The target is a thioredoxin family protein from Chitinophagaceae.

Target sequence: MSRTITRSHLQKEVITSGHLSLVHFRTDWSGACHIIAPVYEDLSNSYKGKVDFFSIDVEQETGIGTELGVPEIPTILFFRDGEVVDRVVGLISRTILVTRIEHALTATNKNTF

Starting nanobody (VHH), numbered sequentially along the chain: QVQLQESGGGLVQPGGSLRLSCAASGSILSILLMGWYRQDPGKGRELVALITSDNKIHYAGSVKGRFTISRDNAKNTVYLEMSSLKPEDTAVYYCNAIVELEGGDLQEFWGQGTQVTVSS

The two are predicted to dock like this:
């Protein structure tokens, strides 16, 4: 249920949304991304209607990680009202990801890292 | 702690075959993924193949159809069957694993590498 998006779609779909949006920066060469992917897709179904889930293939969208301050793959950025409200870097468990999503759903837009 | 031990590298002629093995040992609750990466001197590390605990497999395009990854869960071992080897396959091959440690933490480990040389 997550959507793979391009650089141009990031502005259209994510940055202008008032909805909490997650963006997973990933590659096919990363083992951690392969571990996170099924968790990410399961959560996209569990949070349908509450949280939007997107993916960007950094091999297809060269330079986008640098543009957004994403120094490591995988990284999940949390967007609300055009701002990054959280970032989760590297290999994490389902429980940690759920905790961060729930925190973002209850936090204000100015509650950042 | 967790250790990965590679074996099976060596020198082979173009068109030849090799089988790499990598055994994981230590305080492991479960293995989520094992795989192989390779690296030429002065270049970045490139994925070759990986296999997850639920048997999902991914190959790099450059090796697809020539290499086969498999695993033996009873031995915590991953294998790479390499056939139709080319000079371009010459590299140090590194075993990789993502494991759940006893205690519940997820951690990534790497082997020390094994040299594969395909000489023309």
């Amino acid at each position: 249920m997550s959507r793979t998006i391009t650089r141009s779609h990031l502005q259209k779909e994510v940055i202008t949304s008032g909805h909490l949006s997650l963006v997973h920066f990933r590659t096919d060469w990363s083992g951690a991304c392969h571990i996170i992917a099924p968790v990410y897709e399961d959560l996209s179904n569990s949070y349908k209607g509450k949280v939007d889930f997107f993916s960007i293939d950094v091999e297809q969208e060269t330079g986008i990680g640098t543009e957004l301050g994403v120094p490591e793959i995988p990284t999940i950025l949390f967007f609300r009202d055009g701002e990054v409200v959280d970032r989760v870097v590297g290999l994490i468990s389902r429980t940690i990801l759920v905790t961060r999503i729930e925190h973002a759903l209850t936090a204000t837009n100015k509650n950042t890292f | 702690q967790v250790q990965l031990q590679e074996s099976g590298g060596g020198l082979v002629q173009p068109g030849g075959s090799l089988r790499l093995s990598c055994a994981a040992s230590g305080s492991i609750l479960s293995i989520l993924l094992m795989g192989w990466y390779r690296q030429d001197p002065g270049k970045g590390r490139e994925l070759v193949a990986l296999i997850t605990s639920d048997n999902k497999i991914h190959y790099a395009g450059s090796v697809k159809g020539r290499f086969t990854i498999s695993r033996d869960n009873a031995k915590n071992t991953v294998y790479l069957e390499m056939s139709s080897l080319k000079p371009e396959d010459t590299a140090v091959y590194y075993c990789n694993a993502i494991v759940e440690l006893e205690g519940g933490d997820l951690q990534e480990f790497w082997g020390q590498g094994t040299q594969v040389t395909v000489s023309s």

All structures and binding outcomes described here were predicted by computation, and none was measured in an assay.

The first design made L33→I + L50→G + I98→L in the starting nanobody, which served as the template. L33 in CDR1 had rested against the target's G31 and I35, L50 in CDR2 against its H34, and I98 in CDR3 against its G31, A32, I35 and L91. Computed binding went down sharply, and the mutations were dropped. The complex could not be modelled reliably. Glycine removes the side chain at 50 and the other swaps reshape hydrophobic contacts, but their effects could not be separated.

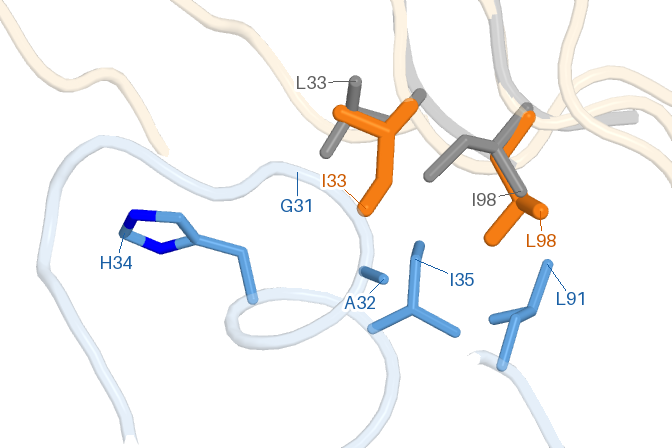
I98→L and L33→I, overlaid on the template's pose near target G31, A32, H34, I35 and L91, with old side chains gray, new ones orange and target residues blue. Only one of the repeated predictions is pictured each time, with dashes for its possible hydrogen bonds; the text goes by what most predictions agree on, which may be fewer bonds.

L50→N was then tried alone, replacing the leucine that lay against H34 in a target helix. The predicted effect was strongly negative, and no dependable binding mode emerged. Asparagine is close to leucine in size but polar, which suggests that the target's histidine ring is better met by a hydrocarbon surface here.

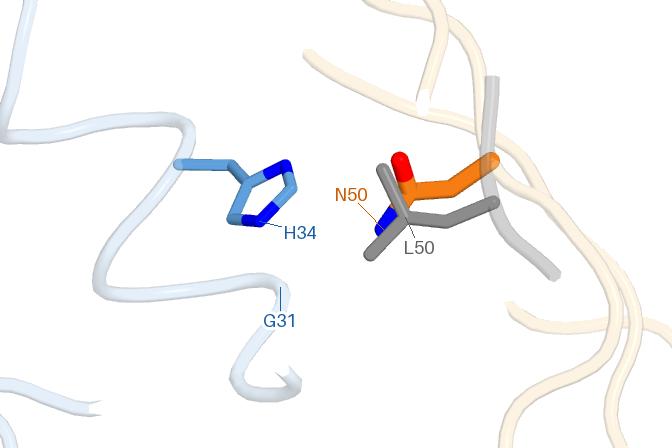
L50→N beside target G31 and H34.

L32→V + L50→Q + I98→T altered all three CDRs. L32 had touched the target's I35, L50 its H34, and I98 the patch formed by its G31, A32, I35 and L91. The combination was expected to reduce affinity greatly, and the nanobody's placement became uncertain. Polar groups at two hydrophobic positions were a plausible cause, though the shorter valine may also have contributed.

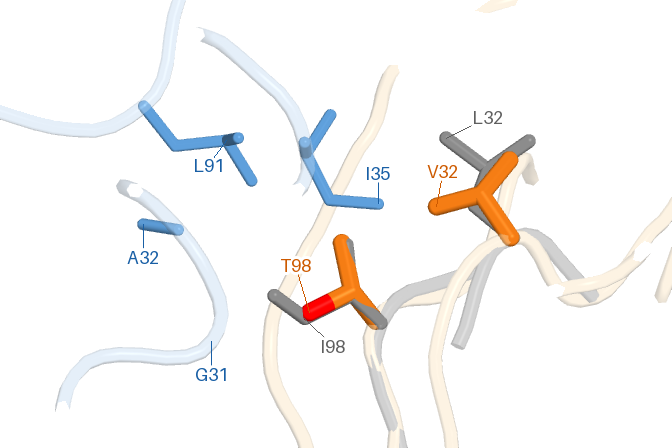
I98→T and L32→V, overlaid on the template's pose, with target G31, A32, I35 and L91.

Next came L32→F + L33→G + I98→L, at three residues that all touched the target's I35. L33 also reached the target's G31, and I98 its G31, A32 and L91. Computed binding fell steeply, with no trustworthy model of the complex. Adding a ring at one position and removing the neighbouring side chain may have spoiled the fit around that target isoleucine.

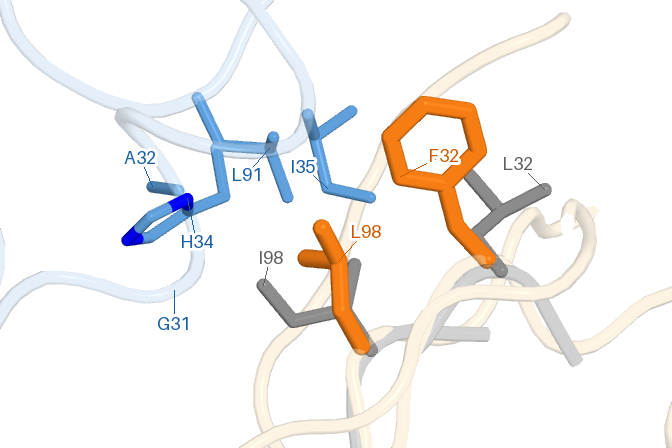
I98→L and L32→F, overlaid on the template's pose, with target G31, A32, H34, I35 and L91.

In L32→F + L33→Y + L106→I, the two CDR1 leucines had covered the target's I35, with L33 also on its G31, while L106 in CDR3 had met L91 in a target loop. The predicted effect was again strongly negative, and the binding mode was unresolved. Two adjacent aromatic rings might crowd the target helix, although the change at 106 could not be excluded as a cause.

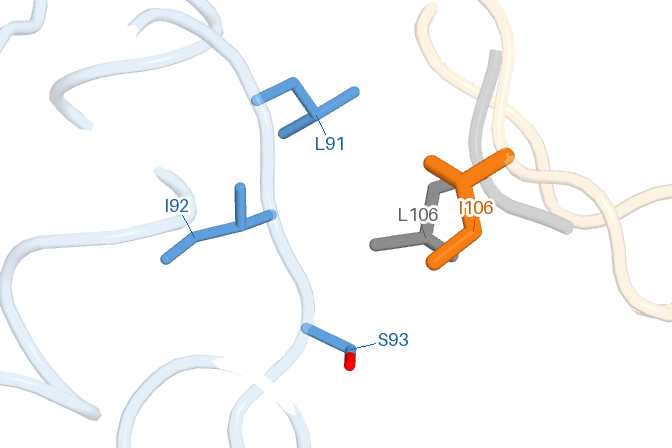
L106→I, overlaid on the template's pose, near target L91, I92 and S93.

L50→F + I98→V + L106→P replaced the residues touching, respectively, the target's H34, its G31, A32, I35 and L91 patch, and its L91. Computed binding went down, though less steeply than in the preceding designs, and the starting nanobody remained the template. No reliable pose was available to inspect. All three replacements are nonpolar, so hydrophobicity alone did not appear sufficient; side-chain shape or proline's constraint on the backbone may have mattered.

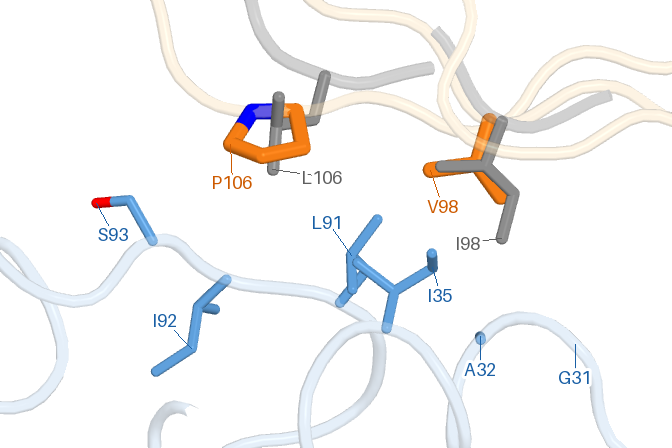
I98→V and L106→P with target G31, A32, I35, L91, I92 and S93.

T52→R + H58→F + G103→I involved two residues with no consistent target contact, T52 in CDR2 and G103 in CDR3, along with H58, which lay against the target's D28 and H34. This design was expected to enhance affinity, and it became the template with all three mutations. R52 hydrogen-bonded to the backbone of the target's H34 and lay along that residue and P38. F58 kept the histidine's partners, and I103 stayed clear of the target. Arginine's long reach offered the most visible explanation, but this design alone could not assign the credit.

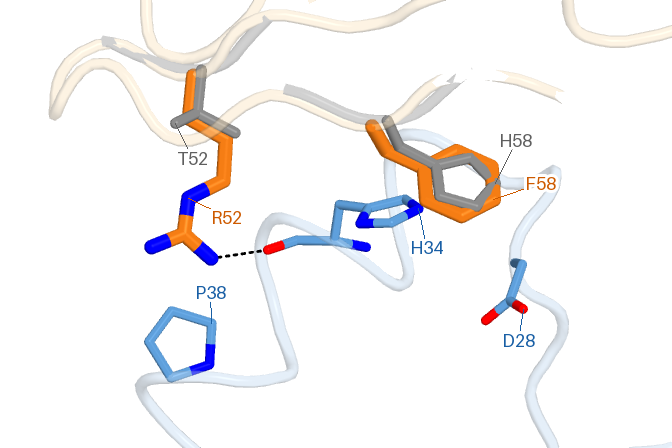
H58→F and T52→R with target D28, H34 and P38.

On the new template, L33→N changed only the leucine that sat against the target's G31 and I35. Computed binding dropped sharply, and the nanobody no longer had a well-defined position. A glycine and an isoleucine side chain offer an amide little to bond with, so burying asparagine there was probably costly. The result also suggested that changes at 33 could have contributed to the earlier losses.

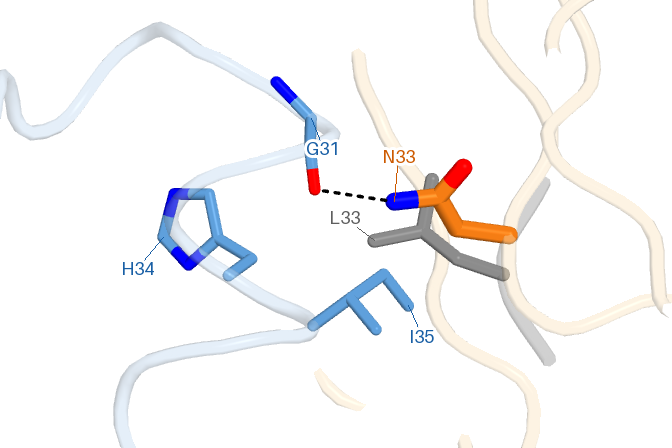
L33→N near target G31, H34 and I35.

R52→P + F58→L + L106→W followed. R52 had bonded to the backbone of the target's H34 and touched H34 and P38, F58 had met the target's D28 and H34, and L106 now lay against its L91 and S93. The predicted effect was negative, so the template stood. P52 still touched the target's H34 but made no hydrogen bond, and L58 only grazed its D28. W106 spread across the target's I35, L91, I92 and S93. Elsewhere, the nanobody's L33 gained contact with target H34, while L50 lost it and I98 lost target L91. The tryptophan's wider footprint apparently did not make up for a weakened CDR2 grip.

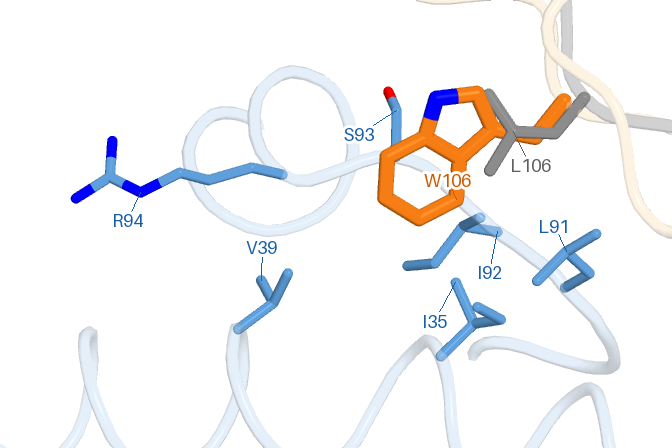
L106→W with target I35, V39, L91, I92, S93 and R94.

L32→F + L50→S + E108→Q changed the leucines on the target's I35 and H34, respectively, plus a CDR3 glutamate that had no lasting contact. A large reduction in affinity was predicted, and the complex could not be placed with any certainty. Small, polar serine at 50 was a likely contributor, given the result with asparagine, but the other two mutations were never tested alone.

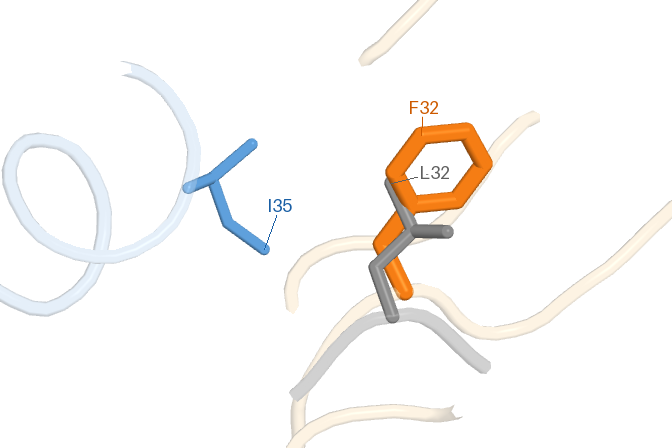
L32→F next to target I35.

V99→A shortened a CDR3 residue that made no regular contact with the target. Computed binding was essentially unchanged, and the template kept its valine. A99 did not engage the target either. The nanobody's R52 lost its contact with target P38, which suggested that this particular contact mattered little.

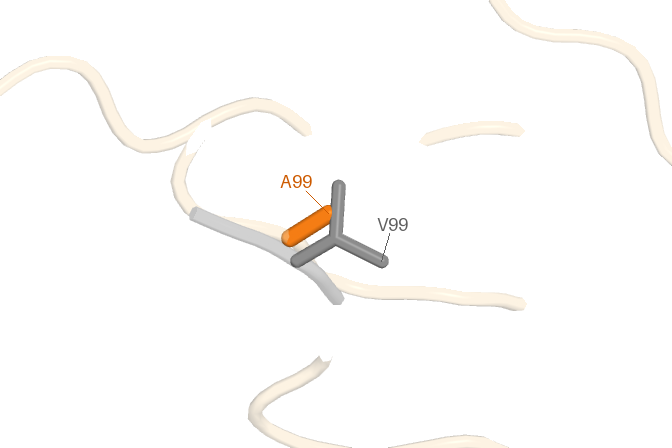
V99→A, with no target residue close enough to be drawn.

I98→S was a single mutation at the residue bridging the target's helical G31, A32 and I35 and its loop residue L91. It was expected to reduce affinity severely, and it left no credible pose. Serine is probably too small and too polar to cover this largely nonpolar patch.

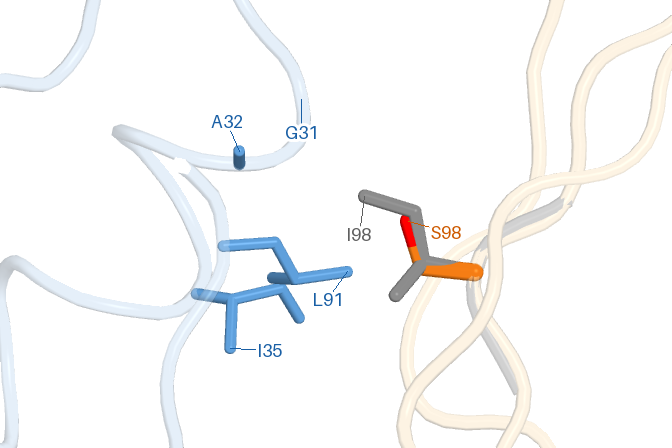
I98→S, overlaid on the template's pose, with target G31, A32, I35 and L91.

In L32→T + L33→I + G104→N, L32 had touched the target's I35, L33 its G31 and I35, and G104 in CDR3 had just brushed its S93. Computed binding went far down, and the pose was unreliable. Threonine and isoleucine both branch close to the backbone and may fit the target helix less well than leucine. The asparagine's own effect could not be read from this combination.

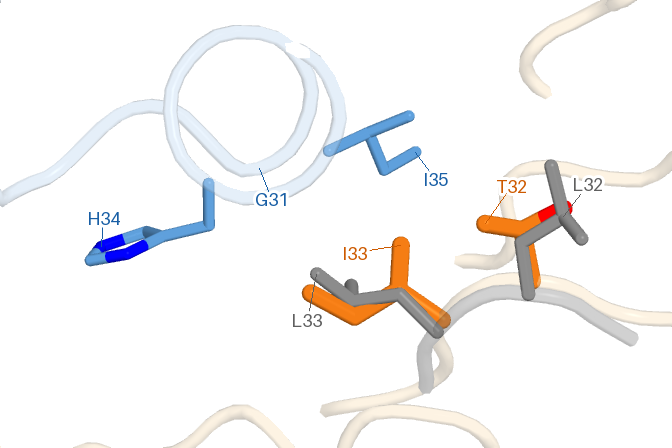
L33→I and L32→T near target G31, H34 and I35.

I98→Y put an aromatic ring in place of the isoleucine on the target's G31, A32, I35 and L91. The predicted effect was neutral, and the template retained I98. Y98 touched the same target residues. Set beside the serine result, this suggested that the position needs enough nonpolar bulk to span the patch and can accept more than one shape, even one carrying a hydroxyl at its tip.

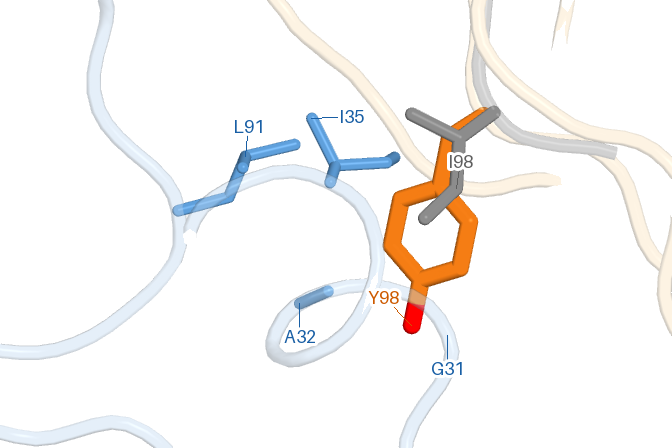
I98→Y with target G31, A32, I35 and L91.

R52→S removed the arginine that hydrogen-bonded to the backbone of the target's H34 and lay against H34 and P38. Computed binding went down, and the arginine stayed. S52 made no sustained contact, like the original threonine. This isolated a contribution from R52, most likely because its long side chain can deliver a hydrogen-bond donor to a helix that short polar residues cannot reach.

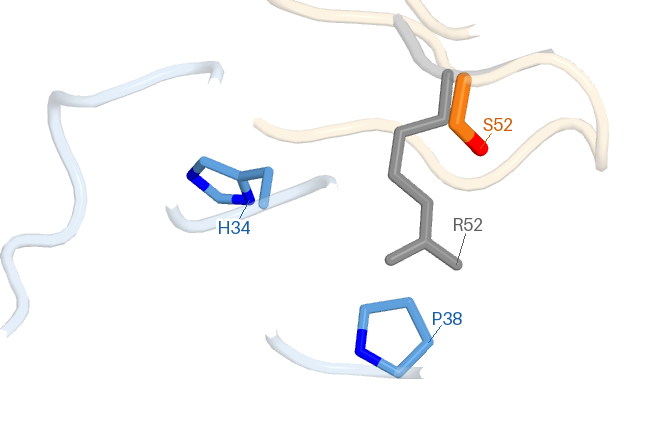
R52→S with target H34 and P38.

L33→V + F58→Y + G104→L changed the leucine on the target's G31 and I35, the phenylalanine on its D28 and H34, and the glycine at the edge of its S93. The predicted effect was heavily negative, and no convincing complex was obtained. The shorter valine was one suspect, since every design that altered L33 had lost computed binding, but the tyrosine and the leucine could also have played a part.

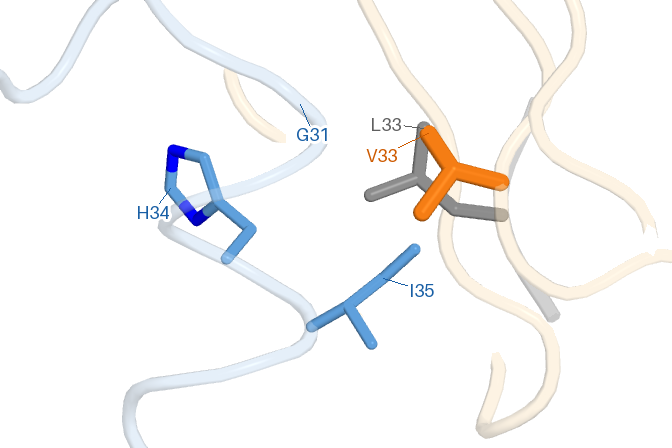
L33→V near target G31, H34 and I35.

G104→D added an acidic side chain where glycine had made only a glancing contact with the target's S93. Computed binding went up, and this design became the template. D104 lay against the target's S93 and T95, where a loop leads into a helix, and hydrogen-bonded to both. A carboxylate is a good acceptor for serine and threonine hydroxyls and for backbone NH groups at the start of a helix, which probably explains the gain. Asparagine and leucine had appeared here only alongside CDR1 mutations, so they gave no clean comparison.

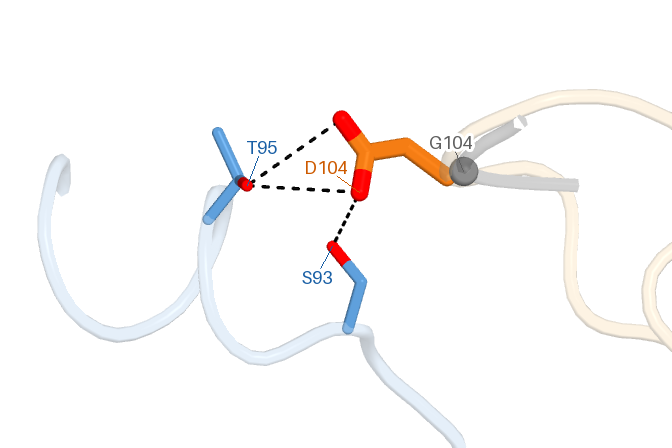
G104→D with target S93 and T95.

I98→T was made on this template, again at the isoleucine covering the target's G31, A32, I35 and L91. It was expected to reduce affinity substantially and was not kept. T98 held on to the target's I35 alone, and the nanobody's F58 lost contact with target D28. Threonine shares isoleucine's branching but is shorter and polar, so, like serine, it seemed unable to cover the patch.

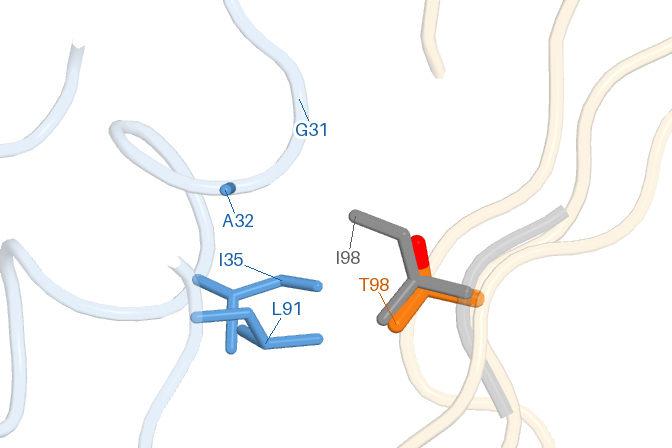
I98→T with target G31, A32, I35 and L91.

The best design overall carried T52→R + H58→F + G103→I + G104→D. Its computed binding was far above that of the starting nanobody, and its interface was predicted with moderate confidence.

Final sequence: QVQLQESGGGLVQPGGSLRLSCAASGSILSILLMGWYRQDPGKGRELVALIRSDNKIFYAGSVKGRFTISRDNAKNTVYLEMSSLKPEDTAVYYCNAIVELEIDDLQEFWGQGTQVTVSS

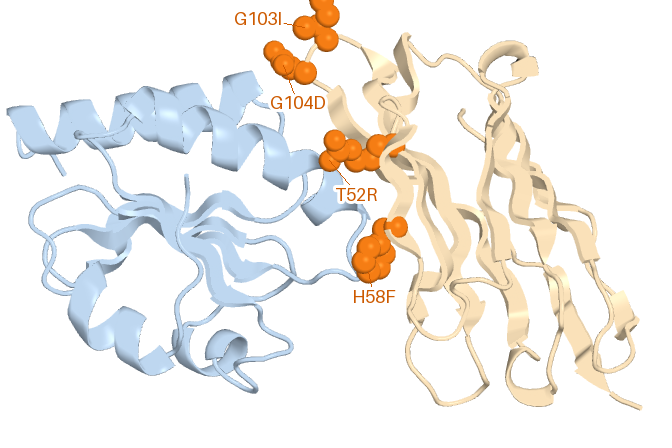
The whole final complex, with the target pale blue, the nanobody pale orange and the side chains that differ from the start as orange spheres.

The predictions favor a hydrophobic centre over the target's G31, A32, H34, I35 and L91. On the nanobody, that means leucine at 33 and 50 and a large, mostly nonpolar residue at 98, where isoleucine and tyrosine performed alike. L32 on target I35 and L106 on target L91 and S93 complete this surface, although neither was mutated alone. Framework residues were never varied: Y37 hydrogen-bonds to the backbone of the target's W29 and G31, and L47 rests against its W29.

Around that centre, the predictions favor polar side chains that reach a specific partner: arginine at 52 for the backbone of the target's H34, and aspartate at 104 for its S93 and T95. Phenylalanine at 58 fits against the target's D28 and H34, but no separate benefit was established for it or for the nanobody's I103. The changes to avoid, by these predictions, are small polar residues at 33, 50 or 98, and shortening the arginine at 52.